The surface of the sulfur carrier protein ThiS covered by this nanobody takes in a largely hydrophobic patch of strand, the adjoining loops and the C-terminal tail. The structures and binding effects described here are all computed, and none has been measured.

Target sequence: MRISVTVNGTKREFEAPVNIGGALKVEGYEGMLVAVAVNGHFVPKAQHGVSRLKDGDEVEIVSPMQGG

Starting nanobody: QVQLVESGGGLVQAGGSLRLSCAASGRTDGTDFLGWFRQAPGKERDIVAAIKISSGRTYYADSVKGRFTISRDNAKNTVYLQMNSLKPEDTAVYYCNAFKAGAPPVNGDVSWGQGTQVTVSS

The two are predicted to dock like this:
């Protein structure tokens, strides 16, 4: 089954079931230091391998840059 | 480049509260979010909370939602993390960072400040 997910404001399709880790790999983020929020809440990196995406989810993929 | 200074950490009993501050100075061009990571001993650094600069929308890790509140004072260019109902598992060094949507800039490495230690005793 295919689902439609918004990633950083752009609609993307995935073959369900898909978890955050799988989506990151498909989108070319594998191995990158990123944080992922789904529907306004951040999902810890440890949960990316088990947290499934649903049709209509809003995903933000963000990168830390410079701290203090 | 933006410059960030963390403060407000300390030792507190479980159930207590602390307020962390992140003072930002310099140019914020290219920054989409400001927010907090934390790292406990022997664990990976994880995101805690962020605020989107353009909209003020807030984002939280599930483990802190309802207990922590991120806010921003635009006049002082400062981001705060109000931490309530603290638990021993919140013990970590807390780091403020600027974030962008998408992949990191090709010419930039991630850098981290000294952070501020939060210790929650039982």
């Amino acid at each position: 089954m295919r689902i439609s997910v918004t990633v950083n404001g752009t609609k993307r399709e995935f073959e369900a079931p898909v978890n955050i880790g799988g989506a990151l790999k498909v989108e070319g983020y594998e191995g990158m230091l990123v944080a992922v929020a789904v529907n306004g809440h951040f999902v810890p990196k440890a949960q990316h391998g088990v947290s499934r995406l649903k049709d209509g989810d809003e995903v933000e993929i963000v990168s830390p840059m410079q701290g203090g | 480049q933006v410059q960030l200074v963390e403060s407000g950490g300390g030792l507190v009993q479980a159930g207590g509260s602390l307020r962390l501050s992140c003072a930002a100075s310099g140019r914020t061009d290219g920054t989409d979010f400001l927010g907090w990571f934390r790292q406990a001993p022997g664990k990976e650094r994880d995101i805690v909370a962020a605020i989107k600069i353009s909209s003020g929308r807030t984002y939280y890790a599930d483990s802190v939602k309802g207990r922590f509140t991120i806010s921003r004072d635009n006049a002082k260019n400062t981001v705060y993390l109000q931490m309530n109902s603290l638990k021993p598992e919140d013990t970590a060094v807390y780091y403020c960072n600027a974030f962008k949507a998408g992949a990191p800039p090709v010419n930039g490495d991630v850098s981290w400040g000294q952070g501020t230690q939060v210790t929650v005793s039982s």

Residues are numbered sequentially along each chain, not by an antibody scheme, and those of ThiS are marked "target". Each variant is made from, and compared with, the incumbent, the best design so far.

## Variant 1: N97S/F99L

In CDR3, N97 rests on target P64 and hydrogen-bonds to the backbone of target M65 and Q66, while F99 covers target V62, S63 and P64. With both replaced, the modelled interface improves greatly, and this variant becomes the incumbent. S97 keeps the bond to target Q66, and L99 covers the same patch as before. Smaller side chains may let the tail settle against the nanobody, though neither substitution can be credited alone.

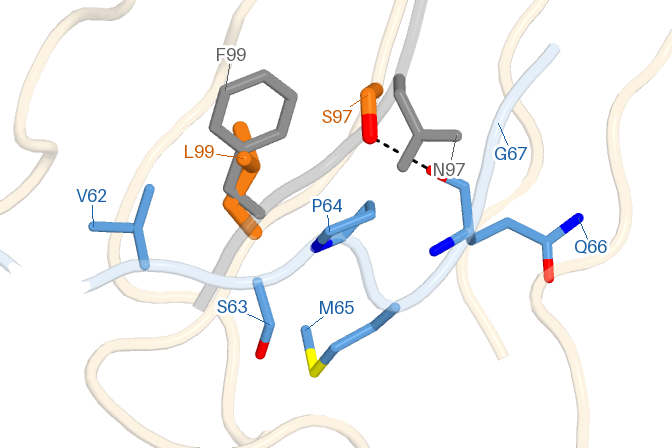
N97S/F99L near target V62 to G67, with old side chains gray, new ones orange and target residues blue. Only one of the repeated predictions is pictured each time, with dashes for its possible hydrogen bonds; some don't hold up in repeat predictions, and the text doesn't count them.

## Variant 2: F33L/S97N

F33 in CDR1 lies against target V62, and S97 bonds to the backbone of target Q66. The variant ranks far worse. L33 still reaches the valine, but N97 only grazes the tail, and framework residues V2 and L4 lose their hold on it. Asparagine may fit this spot less well than serine.

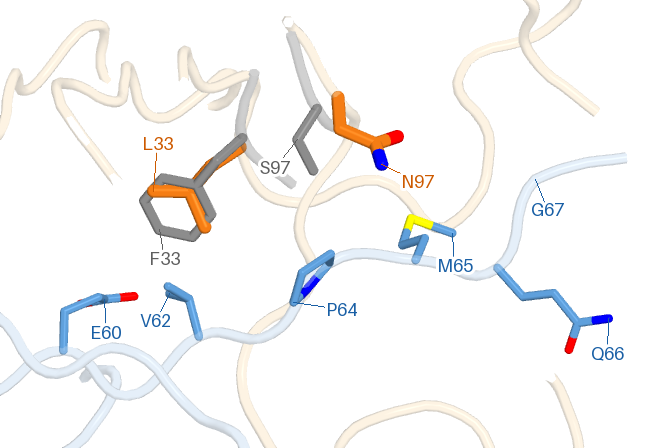
F33L/S97N with target V62, P64, M65 and Q66.

## Variant 3: G30N/R57I

G30 in CDR1 brushes target M65, and R57 in CDR2 forms a salt bridge with target E58. The modelled interaction gets weaker. N30 remains peripheral and I57 finds no stable partner, so the lost charge pair is the likelier cause.

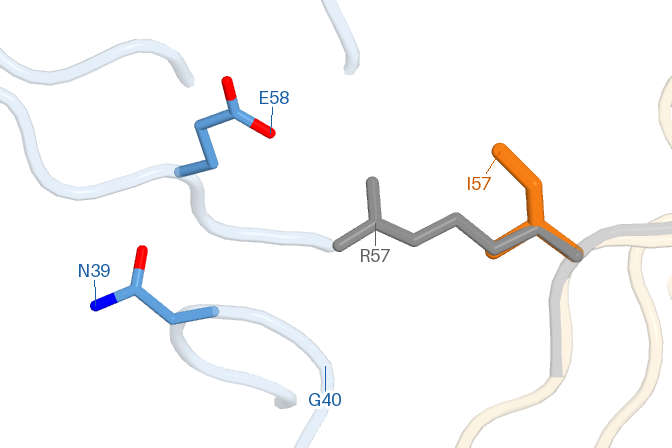
R57I near target N39, G40 and E58.

## Variant 4: Y59F/L99N

Y59 in CDR2 sits against target G40, F42 and E60, while L99 spans target V62 to P64. The ranking is essentially unchanged, and the incumbent stays. F59 keeps the tyrosine's contacts, suggesting that the hydroxyl is dispensable. N99, close to leucine in size, still meets target V62 and P64.

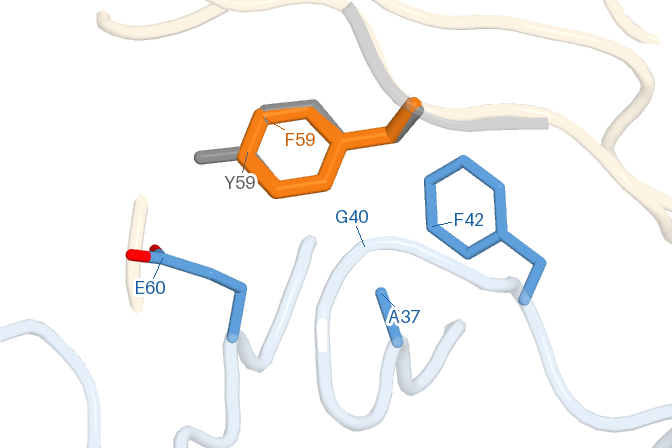
Y59F among target A37, G40, F42 and E60.

## Variant 5: Y59F/L99Y

The same positions, over target F42 and target V62 to P64, change again, now with tyrosine at 99. This variant underperforms badly in silico. It differs from the previous one only at 99, which implicates the tyrosine. Y99 retains the leucine's partners, so the contacts explain little, but a bulky ring may be hard to accommodate.

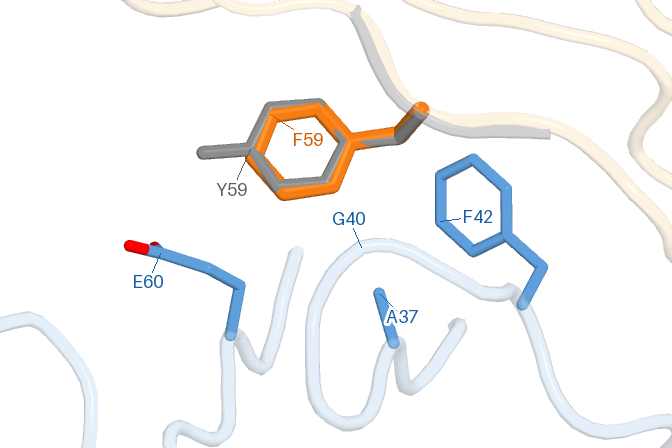
Y59F beside target A37, G40, F42 and E60.

## Variant 6: F33I/A98M

F33 contacts target V62, and A98 in CDR3 pairs its backbone with target M65 and Q66. The modelled interface deteriorates. Those contacts survive, and M98 adds packing on target M65, but V2, T31 and G113 lose contacts along the tail. Either the longer methionine or the missing ring could be responsible.

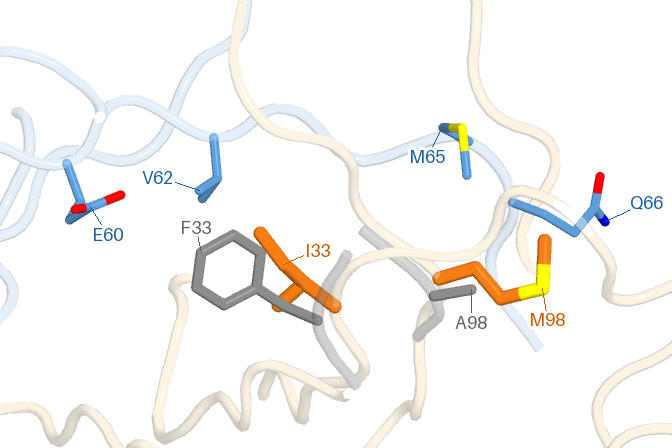
F33I/A98M with target E60, V62, M65 and Q66.

## Variant 7: Y59L/L99T

Y59 lies over target G40, F42 and E60, and L99 over target V62 to P64. The pair of substitutions is expected to reduce affinity sharply. L59 trades target E60 for target A37, and T99 touches only target S63. Threonine seems too short to cover the valine and proline, and losing the ring at 59 may add to the cost.

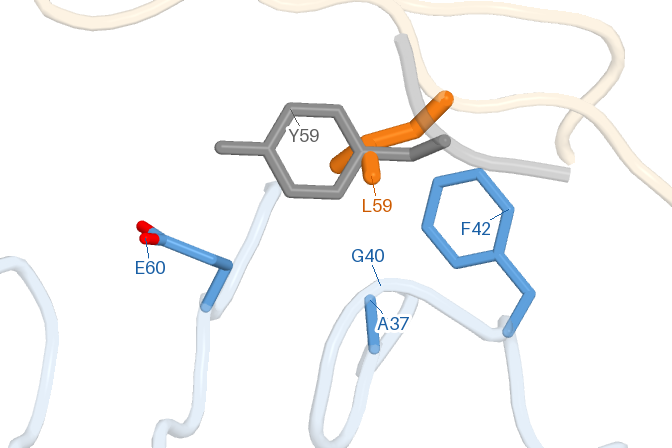
Y59L near target A37, G40, F42 and E60.

## Variant 8: S97N/K100R

S97 bonds to target Q66, while K100 in CDR3 pairs with the backbone of target S63 and leans on target M65. The result ranks worse. R100 reproduces the lysine's contacts, whereas N97 loses the serine's bond and several framework contacts with the tail disappear. Asparagine is again the likelier culprit.

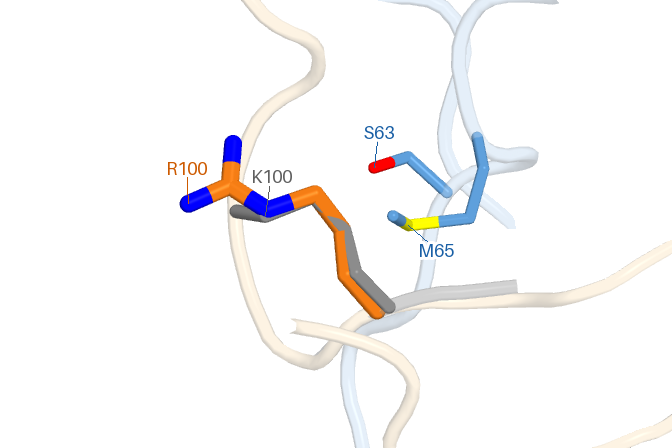
K100R beside target S63 and M65.

## Variant 9: F33K/G102F

F33 touches target V62, and G102 in CDR3 makes backbone hydrogen bonds with target I61 and S63. The modelled interaction becomes much weaker. K33 forms a salt bridge with target E60, but K52 loses its own. F102 reaches target Y29, yet both it and A103 lose their bonds to target S63. A large side chain probably distorts this closely fitted loop.

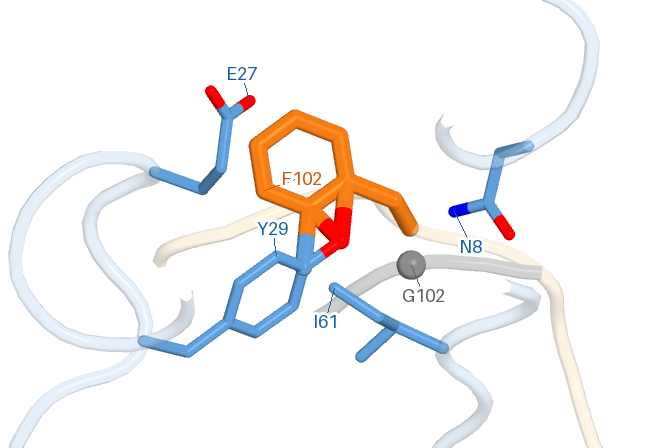
G102F near target N8, Y29 and I61.

## Variant 10: P104S/S111G

In CDR3, P104 rests on target M32 and S63, and S111 bonds through its backbone to target Q66 and G67. The variant performs about as well as the incumbent in silico and is not kept. S104 bonds to target S63 and P64, while G111 scarcely meets the tail, so gains and losses may cancel.

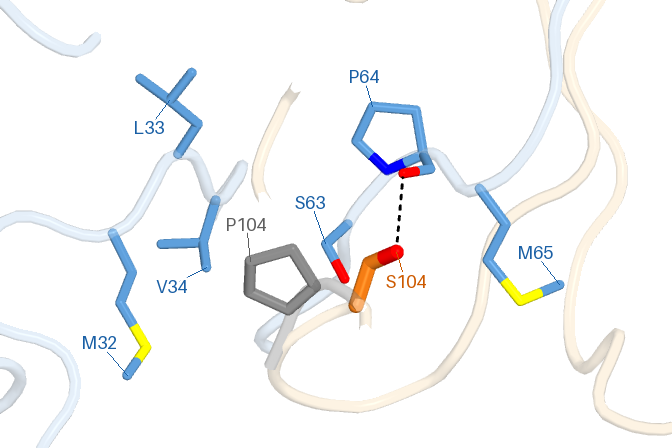
P104S near target M32, S63, P64 and M65.

## Variant 11: S97N/A103P

S97 holds the backbone of target Q66, and A103 in CDR3 touches target Y29 and bonds to target S63. The modelled interface deteriorates. P103 keeps the alanine's contacts and adds target M32. N97 bonds to target M65 instead of Q66, and L4, F37 and V110 lose packing on the tail, again pointing to position 97.

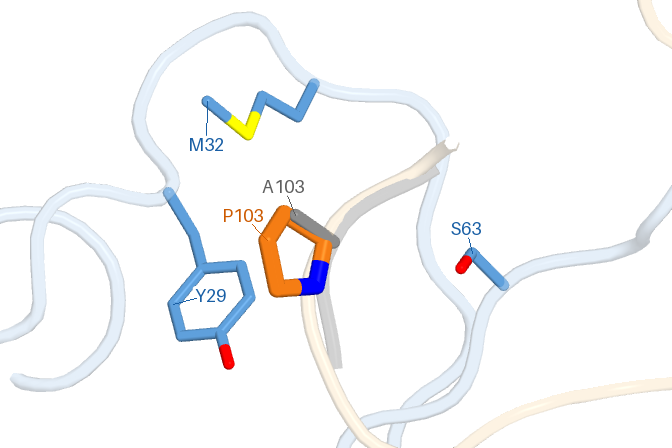
A103P with target Y29, M32 and S63.

## Variant 12: T31S/A98P

T31 in CDR1 leans on target M65, and A98 pairs with the backbone of target M65 and Q66. This combination ranks worse. S31 has little contact left, and P98 loses the bond to target Q66. Proline has no amide hydrogen to donate, which probably disrupts the pairing.

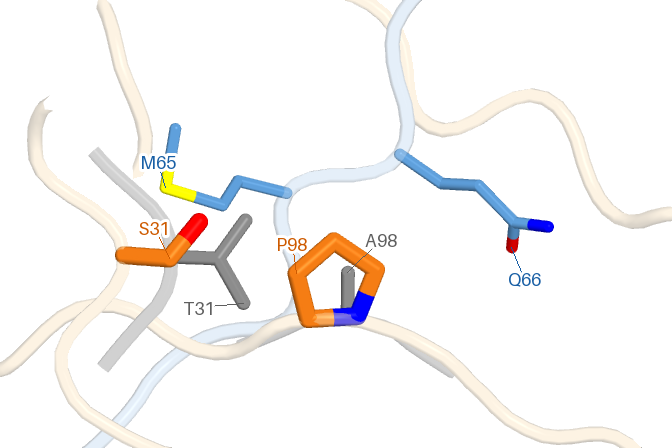
T31S/A98P beside target M65 and Q66.

## Variant 13: G30M/F33G

G30 lies at the fringe of target M65, and F33 sits on target V62. A large drop in affinity is predicted. M30 adds almost no contact and G33 loses the target altogether, probably leaving a hydrophobic gap over the valine.

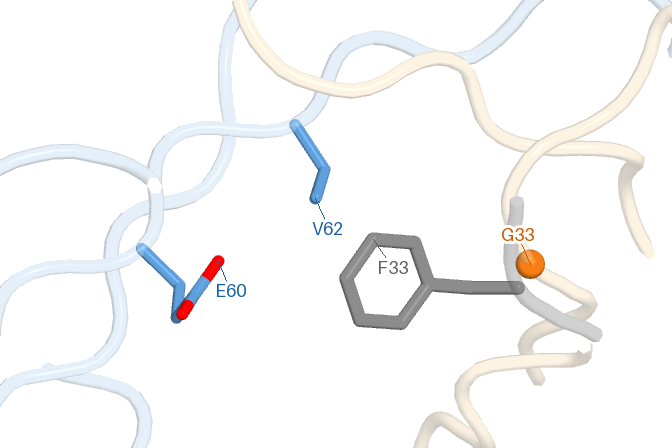
F33G near target E60 and V62.

## Variant 14: Y59E/V110T

Y59 covers target G40, F42 and E60, while V110 in CDR3 lies along target P64 to Q66. The variant underperforms by a wide margin in silico. E59 puts a negative charge beside target E60, and R57 switches from target E58 to E60. T110 gains a bond to target P64 but leaves target M65. Charge repulsion is a plausible cause, though it is not isolated.

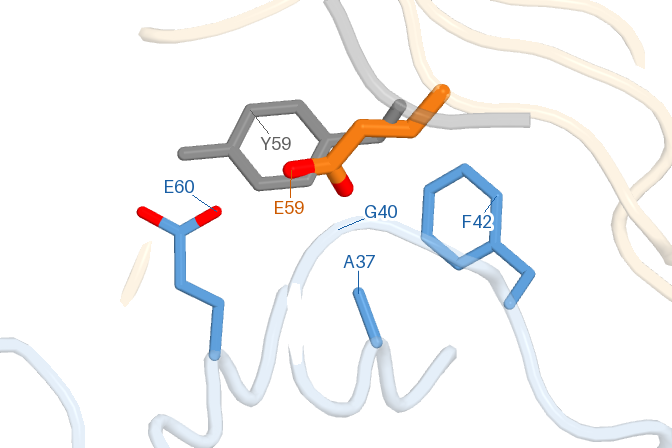
Y59E among target A37, G40, F42 and E60.

## Variant 15: T31D/G102T

T31 contacts target M65, and G102 bonds to target I61 and S63. The modelled interaction weakens. D31 has no lasting contact, and T102 exchanges the glycine's bonds for one to target Y29. As with F102, A103 loses its bond to target S63, suggesting that the loop needs glycine's small size or flexibility.

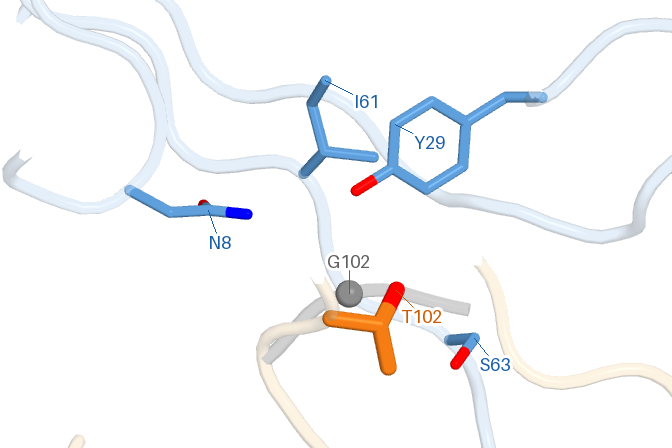
G102T near target N8, Y29, I61 and S63.

## Variant 16: K100R/A103P

K100 and A103 both bond through their backbones to target S63, and they touch target M65 and Y29, respectively. The variant outperforms the incumbent in silico and replaces it. The contacts are unchanged and do not explain the gain, though proline may stiffen the loop in its bound shape. Each substitution ranked worse when paired with S97N, which strengthens the case against that asparagine.

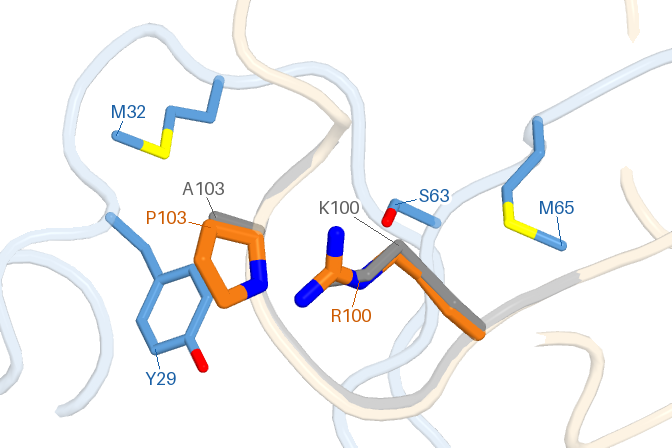
K100R/A103P with target Y29, M32, S63 and M65.

## What ThiS wants from a binder

The best design carries N97S/F99L/K100R/A103P. It ranks far above the starting nanobody, and its interface is predicted with confidence.

Final sequence: QVQLVESGGGLVQAGGSLRLSCAASGRTDGTDFLGWFRQAPGKERDIVAAIKISSGRTYYADSVKGRFTISRDNAKNTVYLQMNSLKPEDTAVYYCSALRAGPPPVNGDVSWGQGTQVTVSS

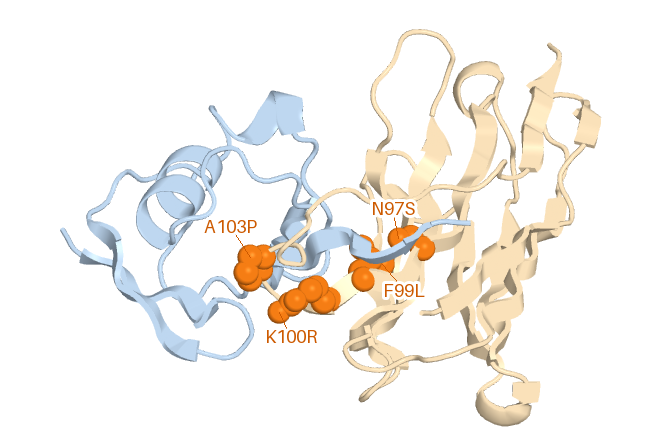
The final complex, with the target pale blue, the binder pale orange and side chains that differ from the start as orange spheres.

The predictions favor a binder that follows target I61 to G68 with backbone hydrogen bonds from CDR3 and the neighbouring framework. That arrangement works best with serine at 97, alanine at 98, a medium-sized residue such as leucine at 99 and glycine at 102. Arginine at 100 and proline at 103 are favored as a pair.

Beside this stretch, the models prefer aromatic rings at 33, over target V62, and at 59, over target F42, with T31 against target M65. K52 and R57 supply positive charges for target E60 and E58.

The changes to avoid are asparagine at 97, a ring or threonine at 99, proline or methionine at 98, a side chain at 102, loss of the ring at 33 and an acid at 59. Because substitutions were tested in pairs, most of these single-position preferences remain inferences.